Biochemist: A tryptophan on one of the target's strands sits in the middle of the site this nanobody faces. The target is a DUF3224 domain-containing protein from Thermocrispum agreste.

Target sequence: MTDNTLTVQTWDEHIVSGSKGTPRVAHAHATYEYAGLIEGASIADALLYYAETGDDGDSTSFALERIEGTVEGRKGSFIVRHEYRISAATHHVSSTFTVVPGSATGELTGMTGSGTTSGSSQTMNYTFEPVFG

Starting nanobody (VHH) sequence: EVQLVESGGGLVQPGGSLRLSCAASDYTFFFANMGWYRQAPGKGREFVAAIKLNGDAEYADSVKGRFTISRDNSKNTVYLQMNSLRAEDTAVYYCAAKPPFSPDFDYWGQGTQVTVSS

The two are predicted to dock like this:
């Protein structure tokens, strides 16, 4: 069984509202490569909340990610919505995500599902439970 | 407690070259951006160069064409090749980095002295 991993290929992040030392919002634009149940590449855009001290808090950070490739060998594309939790102390990142209804194309048309991501390195682990339409 | 450690500074004549290195103490710790800043005597810290995870680089105008930044992601190390050095390049050079989910350069080394004099 191939491990379910995603690997960060690019990560570009900057503050879009507020400033360092205050509650603030950043935008991150990222690209990933998937292996395992999902095989392919993706582009993600996140809006990230940072508290005054930079500590993590409630899950007010989120992203939309478009993935293109295969899921269990079925070719297509789909969009997922992530909700993030980030540990400022350990730099551990986790998310829960769901497939945006109606977003799947090709052989994935009608697919729904949910999953998780977690890790603190360039390669992160994911779970995904697809429901094919 | 990841630390950044610079090396490669020293005394060099005008027109000479130096190569700076900066390694993270835990090479498995992931940084999205790494870069170099410098501080000359009596001045504030100024941007020199930065490099993204994919290798895209940005340079201050004052060093374009003379300095080249590069990184080795497997060793979590960033380099600064400094050519055609001038007296105005004399400064303490600081390595800086930020992981993903961090919009600021919050990781800094202690600095390495570069002195350009004849």
């Amino acid at each position: 069984m191939t491990d379910n991993t995603l690997t960060v290929q690019t990560w570009d992040e900057h503050i879009v509202s507020g400033s360092k030392g205050t509650p603030r919002v950043a935008h991150a634009h990222a690209t990933y490569e998937y292996a395992g149940l999902i095989e392919g590449a993706s582009i993600a855009d996140a809006l990230l909340y940072y508290a005054e001290t930079g500590d993590d808090g409630d899950s007010t950070s989120f992203a939309l990610e478009r993935i293109e490739g295969t899921v269990e060998g079925r070719k297509g594309s789909f969009i997922v919505r992530h909700e993030y939790r980030i540990s400022a102390a350990t730099h551990h990142v986790s998310s829960t995500f769901t497939v945006v209804p109606g977003s799947a194309t090709g052989e994935l048309t009608g697919m729904t599902g949910s999953g998780t991501t977690s890790g603190s390195s360039q390669t992160m682990n994911y779970t995904f439970e697809p429901v094919f339409g | 407690e990841v630390q950044l450690v610079e090396s490669g500074g020293g005394l060099v004549q005008p027109g000479g070259s130096l190569r700076l290195s900066c390694a993270a103490s835990d090479y498995t710790f992931f940084f999205a951006n790494m870069g170099w800043y410098r501080q000359a005597p009596g001045k504030g810290r100024e941007f020199v160069a930065a490099i993204k995870l994919n290798g895209d680089a940005e340079y201050a105008d004052s060093v374009k064409g003379r300095f080249t930044i590069s990184r080795d992601n497997s060793k979590n190390t960033v380099y600064l090749q400094m050519n055609s050095l001038r007296a105005e390049d004399t400064a303490v050079y600081y390595c800086a980095a930020k992981p993903p989910f961090s919009p600021d350069f919050d990781y800094w080394g202690q600095g390495t002295q570069v002195t350009v004099s004849s």

How do the two meet?

Structural biologist: All structures and binding effects here are computed predictions, not experimental results. Numbering runs sequentially along each chain, with no antibody scheme. That tryptophan is target Trp11, and binder Ala32, Pro100 and Phe101 lie against it. The binder's CDR1 and CDR2 loops approach target Val8 and Gln122, while CDR3 stretches from target His91 to the charged Lys20 and Arg24.

Biochemist: The first design edits the binder's CDR2 with p.Asn54Asp, where the asparagine rests against target Thr10. What happens?

Structural biologist: The edit is expected to help, so it enters the parent sequence, the best so far and the base for the next design. Aspartate keeps the Thr10 contact. The shapes are nearly identical, which suggests the negative charge matters, though no new partner appears.

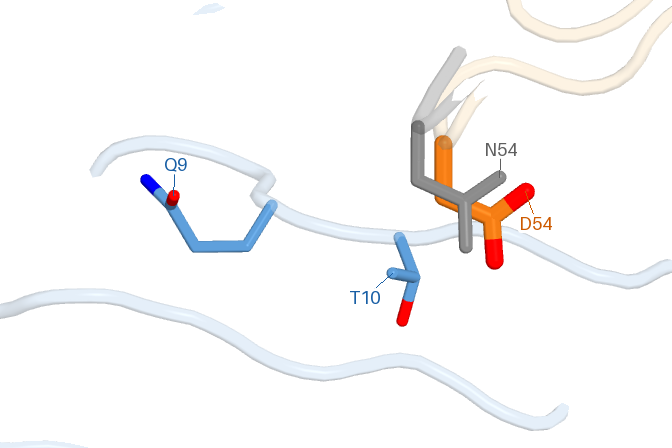
Binder edit p.Asn54Asp, with the old side chain gray, the new one orange, and target Gln9 and Thr10 blue. These views use one predicted model apiece and draw its polar contacts as dashes; the discussion ignores those that don't recur across predictions.

Biochemist: In CDR1, Ala32 touches target Trp11. What about p.Ala32Val?

Structural biologist: Predicted binding is about the same, and the parent sequence keeps alanine. Valine also meets Trp11, but its extra methyl groups apparently find nothing more to do.

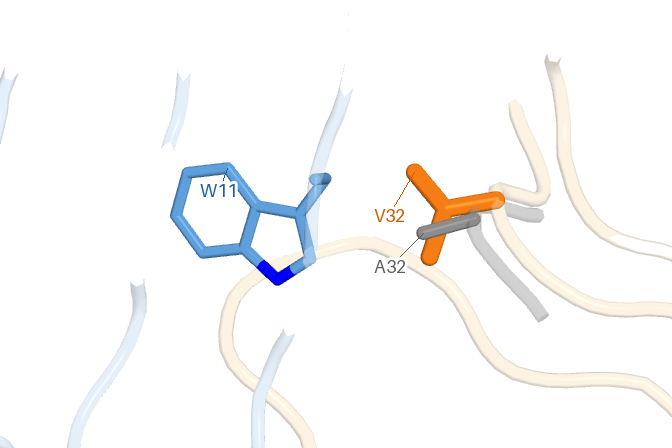
Edit p.Ala32Val beside target Trp11.

Biochemist: Also in CDR1, Thr28 only grazes target Ser121. How does p.Thr28Asp fare?

Structural biologist: It is computed to be roughly neutral and is not kept. Aspartate brushes Ser121 just as lightly, probably too lightly to matter.

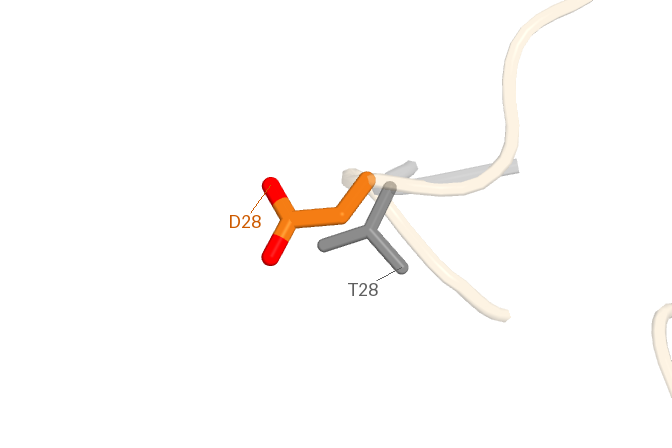
Edit p.Thr28Asp, with no target residue near enough to draw.

Biochemist: Next is p.Glu58Asp/p.Pro100Phe. Glu58 in CDR2 has no lasting target contact, and Pro100 in CDR3 leans on target Trp11.

Structural biologist: This design is predicted to bind more tightly, and both edits carry forward. Phe100 retains Trp11 and also reaches target Val8, Ser121 and Gln122, while binder Phe30 gives up Val8. The larger ring plausibly covers surface that proline leaves open, but the edits arrive together, so neither can be given the credit.

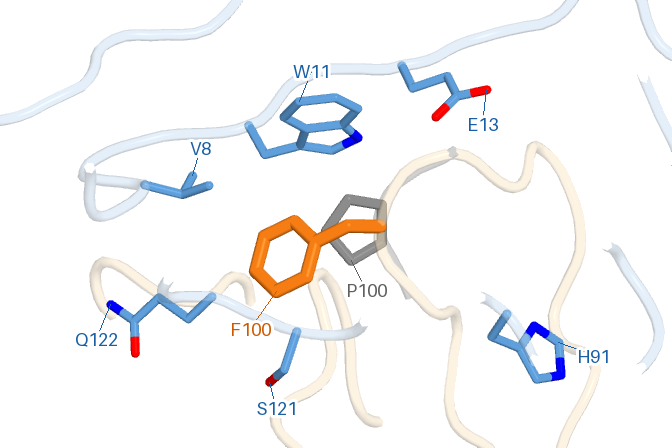
Edit p.Pro100Phe among target Val8, Trp11, Glu13, His91, Ser121 and Gln122.

Biochemist: Its neighbor Phe101 nestles among target Trp11, Leu48, Tyr84, Ile86 and Val93, with backbone hydrogen bonds to target Glu13 and Tyr50. What does p.Phe101Leu do?

Structural biologist: It is expected to hurt badly, so phenylalanine stays. The nanobody cannot be placed reliably on the target, leaving no new contacts to interpret. Leucine is hydrophobic too, but this pocket may need the broad, flat shape of a ring.

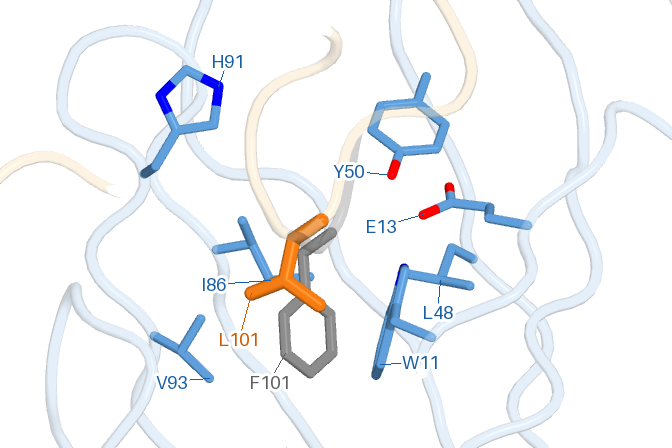
Edit p.Phe101Leu with target residues including Trp11, Leu48, Tyr50, Ile86 and Val93.

Biochemist: Asn33 in CDR1 makes no consistent contact with the target. And p.Asn33Glu?

Structural biologist: That is computed to be favorable, and Glu33 joins the parent sequence. It makes no consistent contact either, so the contacts don't explain the gain. Longer-range electrostatics or an effect on loop shape is possible.

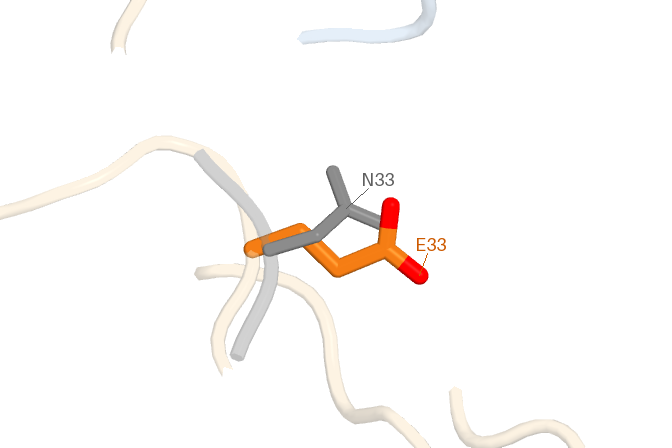
Edit p.Asn33Glu, with no target residue close enough to show.

Biochemist: Phe101 still occupies its hydrophobic pocket, its backbone now bonded only to target Tyr50. What comes of p.Phe101Val?

Structural biologist: The design is expected to be a weaker binder and is dropped. Valine holds target Trp11, Ile86 and the Tyr50 bond but loses Leu48, Tyr84 and Val93. Binder Phe100 picks up Val93 and the CDR1 contacts shift, seemingly without making up for an underfilled pocket.

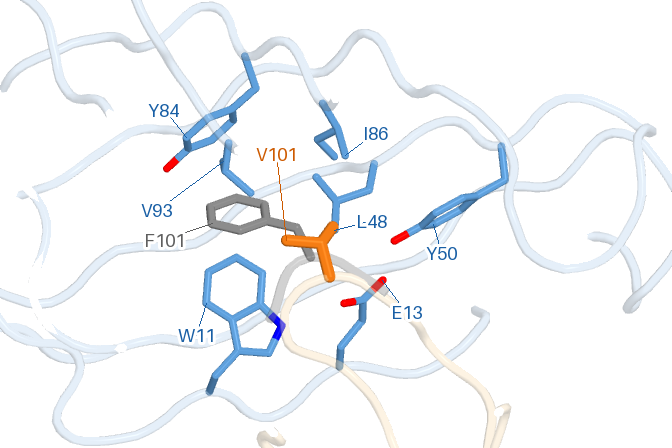
Edit p.Phe101Val facing target Trp11, Leu48, Tyr50, Tyr84, Ile86 and Val93.

Biochemist: And p.Phe101Gly, replacing the same pocket-bound ring?

Structural biologist: It is predicted to bind much more weakly, and the parent sequence stands. Only the backbone bond to target Tyr50 survives at that position, and binder Phe29 and Phe30 lose their contacts with the target loop at Ser120 and Ser121. Glycine presumably leaves the pocket empty and makes CDR3 floppier.

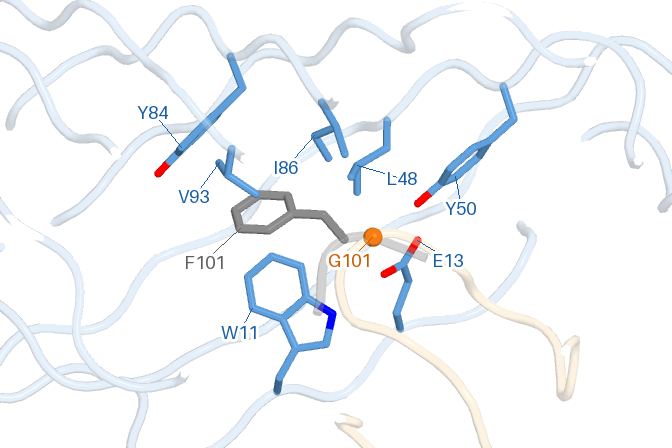
Edit p.Phe101Gly and nearby target Trp11, Leu48, Tyr50, Tyr84, Ile86 and Val93.

Biochemist: How about p.Phe101Met, with a long hydrophobic side chain where the ring meets target Trp11 and its neighbors?

Structural biologist: That is computed to be strongly unfavorable and is not kept. Methionine reaches target Trp11, Tyr84, Ile86 and Val93 and keeps the Tyr50 bond, but misses Leu48, and CDR1 shifts again. It preserves more of the pocket contacts than valine yet fares worse, so reach alone isn't the explanation. A flexible chain may be a poor substitute for a rigid ring.

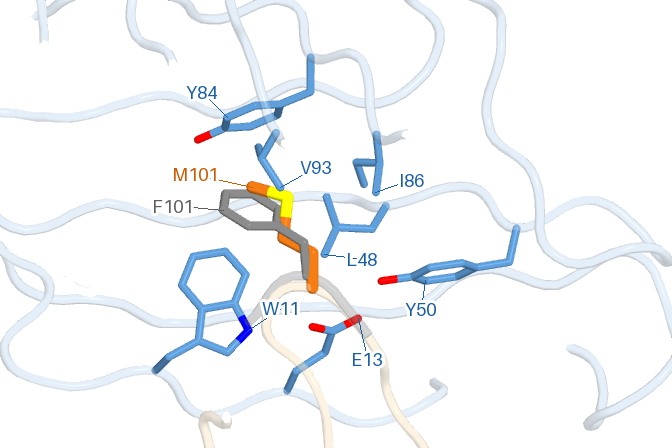
Edit p.Phe101Met amid target Trp11, Leu48, Tyr50, Tyr84, Ile86 and Val93.

Biochemist: Now p.Phe30Tyr/p.Leu53Gly. The backbone of Phe30 in CDR1 hydrogen-bonds to target Ser121, and Leu53 in CDR2 sits against target Val8 and Gln122.

Structural biologist: The pair is expected to hurt a great deal, and neither edit is retained. Tyr30 touches target Val8, Trp11, Ser121 and Gln122, with a backbone-to-backbone bond to Ser120. Gly53 has no stable contact, and binder Phe29 loses Ser120 and Ser121. Removing leucine's hydrophobic cover could be the cost, though tyrosine may also be displacing its neighbors.

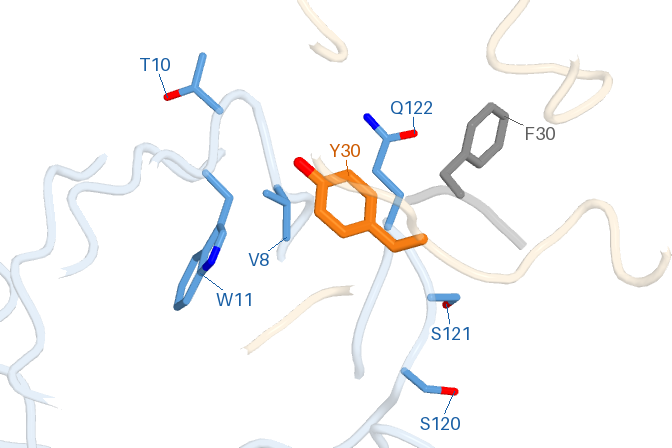
Edit p.Phe30Tyr with target Val8, Thr10, Trp11, Ser120, Ser121 and Gln122.

Biochemist: At the end of CDR3, Tyr107 lies against target His91. What is the effect of p.Tyr107Ser?

Structural biologist: The design is predicted to bind more weakly, so tyrosine remains. Serine hardly reaches His91, and binder Asp106 loses it too. Binder Phe29 gains His91 and binder Lys98 bonds to the backbone of target Glu13, but these apparently don't replace an aromatic ring against the histidine.

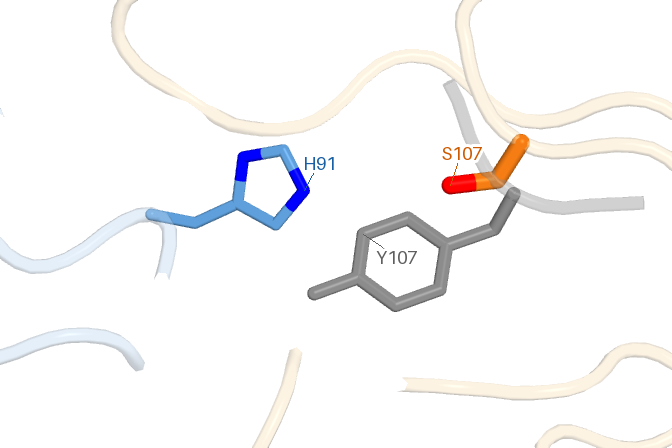
Edit p.Tyr107Ser next to target His91.

Biochemist: Take p.Phe30Thr by itself, where the old contact is that backbone bond to target Ser121.

Structural biologist: No real change in binding is predicted, and the parent sequence keeps Phe30. Threonine preserves the bond and touches target Gln122, while binder Phe29 loses Ser121. The ring seems dispensable here, which fits a contact made through the backbone.

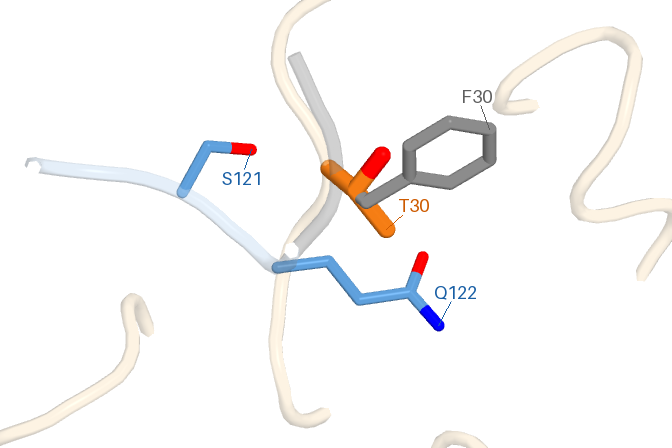
Edit p.Phe30Thr beside target Ser121 and Gln122.

Biochemist: Then p.Phe30Arg/p.Leu53Asn, again starting from Phe30 bonded to target Ser121 and Leu53 on target Val8 and Gln122?

Structural biologist: This is expected to be a far weaker binder and is set aside. Arg30 touches Gln122 but lacks the Ser121 bond, and Asn53 trades leucine's packing for a hydrogen bond to the backbone of target Gln9. Binder Ala32 also loses target Trp11. Both designs that remove Leu53 fare poorly, hinting that its hydrophobic contact matters, but both also alter position 30.

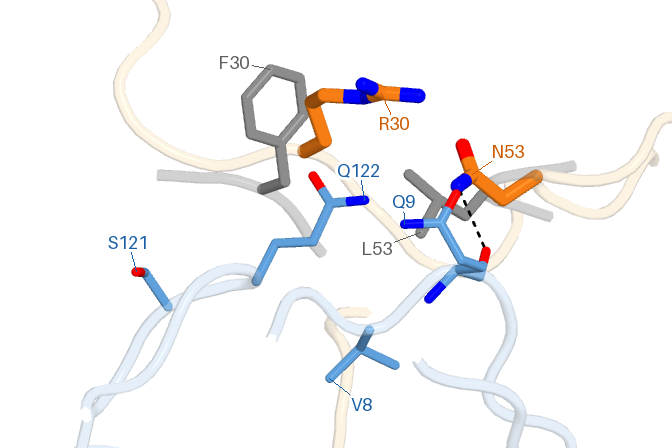
Edits p.Phe30Arg/p.Leu53Asn with target Val8, Gln9, Ser121 and Gln122.

Biochemist: Back in the pocket, where the ring spans target Trp11, Leu48, Tyr84, Ile86 and Val93, what about p.Phe101Thr?

Structural biologist: It is computed to be highly unfavorable, so Phe101 stays. Threonine keeps Trp11, Leu48, Ile86 and the backbone bond to target Tyr50, but loses Tyr84 and Val93, and CDR1 rearranges. It resembles valine in shape, so its larger penalty may come from putting a hydroxyl in greasy surroundings.

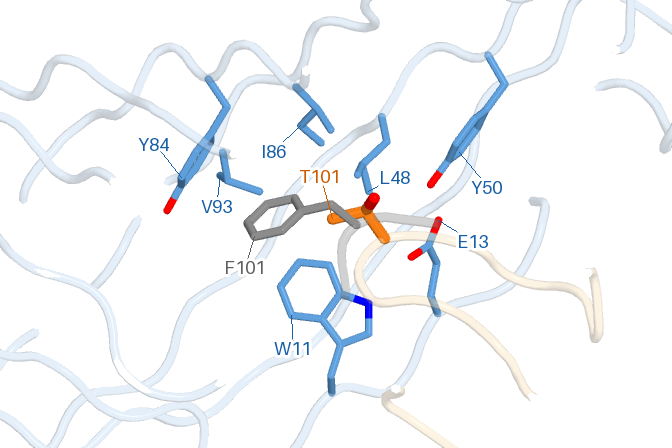
Edit p.Phe101Thr near target Trp11, Leu48, Tyr50, Tyr84, Ile86 and Val93.

Biochemist: Pro103 in CDR3 rests on target Ile15 and Tyr50. How does p.Pro103Val compare?

Structural biologist: The edit is expected to hurt and is not adopted. Valine keeps both contacts and adds target Glu13, so lost packing doesn't account for it. Proline's constrained backbone may help hold the loop in shape.

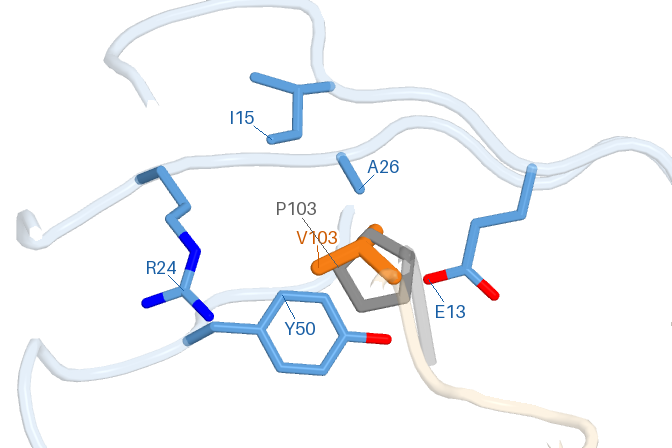
Edit p.Pro103Val with target Glu13, Ile15, Arg24, Ala26 and Tyr50.

Biochemist: Further along CDR3, Asp106 contacts target His91. And p.Asp106Leu?

Structural biologist: That design is predicted to bind far more weakly, and aspartate is retained. Leucine only skims His91, a small change for so large an effect. Asp106 forms a salt bridge with target Lys20 in the starting design, so charge might matter, but that bridge is not seen in the parent sequence.

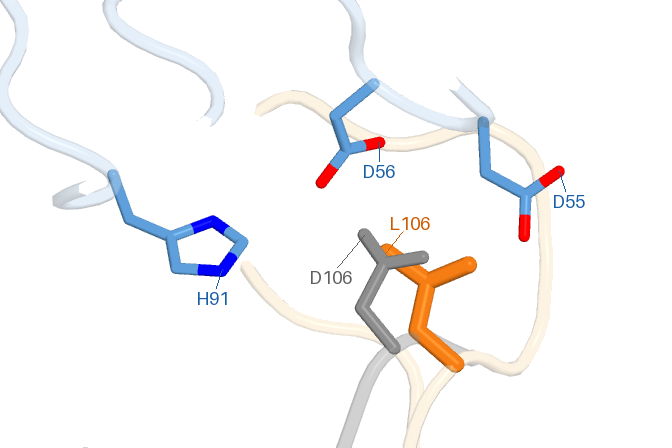
Edit p.Asp106Leu alongside target Asp55, Asp56 and His91.

Biochemist: Consider p.Thr28Tyr/p.Asp104Trp. Thr28 brushes target Ser121, while Asp104 in CDR3 touches target Lys20 and forms a salt bridge with target Arg24.

Structural biologist: Together they are computed to be very unfavorable, and neither carries forward. Tyr28 finds no stable partner. Trp104 lies against target Ile15 and Lys20 without the salt bridge, and binder Phe29, Phe30 and Phe100 lose contacts at target Ser120 or Ser121. Losing the charge pair is a plausible cause, but the tyrosine's share can't be separated.

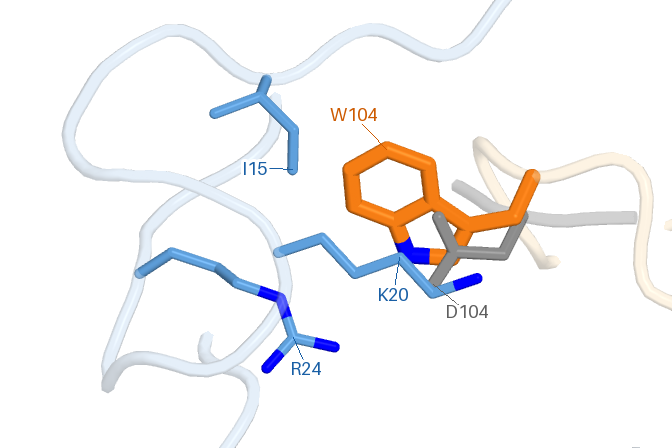
Edit p.Asp104Trp near target Ile15, Lys20 and Arg24.

Biochemist: The backbone of Ser102 in CDR3 hydrogen-bonds to target Glu13 and Tyr50. What does p.Ser102Lys give?

Structural biologist: It is expected to be a much weaker binder, so serine stays. No dependable binding arrangement emerges, which makes any reason tentative. With the backbone so close to the target, there may be no room for a long, charged side chain.

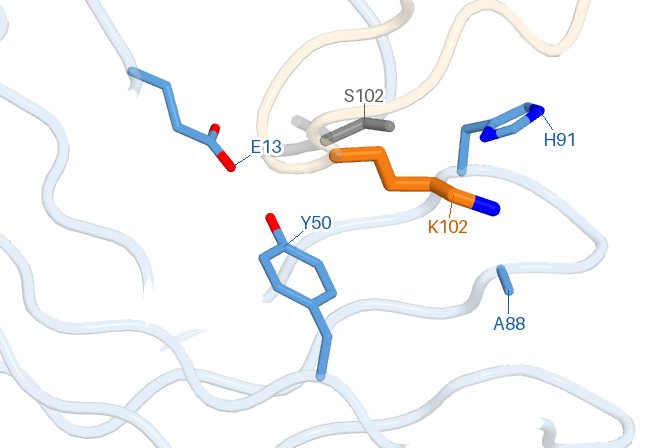
Edit p.Ser102Lys with target Glu13, Tyr50, Ala88 and His91.

Biochemist: Which design comes out best overall?

Structural biologist: The one carrying p.Asn33Glu/p.Asn54Asp/p.Glu58Asp/p.Pro100Phe. It is predicted to bind far more tightly than the start, and its interface is modelled with confidence.

Final sequence: EVQLVESGGGLVQPGGSLRLSCAASDYTFFFAEMGWYRQAPGKGREFVAAIKLDGDADYADSVKGRFTISRDNSKNTVYLQMNSLRAEDTAVYYCAAKPFFSPDFDYWGQGTQVTVSS

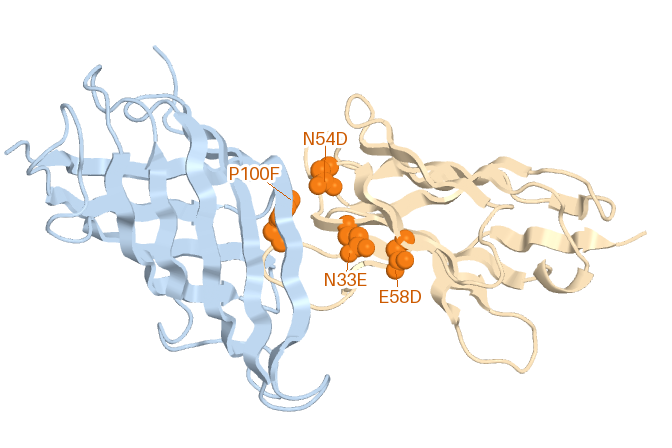
The whole final complex, with the target pale blue, the binder pale orange and the side chains that differ from the start as orange spheres.

Biochemist: So what does this target want from a binder?

Structural biologist: The predictions favor an aromatic CDR3 around target Trp11. Binder Phe101 fills the pocket lined by target Leu48, Tyr84, Ile86 and Val93 and outperforms every replacement tried. Binder Phe100 extends toward target Val8 and Gln122, though its benefit is seen only together with Asp58. The rest of that loop does best with a small Ser102, a rigid Pro103, and an acidic Asp106 and aromatic Tyr107 at target His91.

Paired edits suggest, less firmly, keeping the binder's hydrophobic Leu53 on target Val8 and its acidic Asp104 opposite target Arg24. Acidic side chains are also favored at binder positions 33 and 54, without an evident new contact, while Asp28, Thr30 and Val32 are each merely tolerated. The predictions argue against non-aromatic residues at 101, lysine at 102, and giving up the binder's existing packing or charges just to touch more of the target.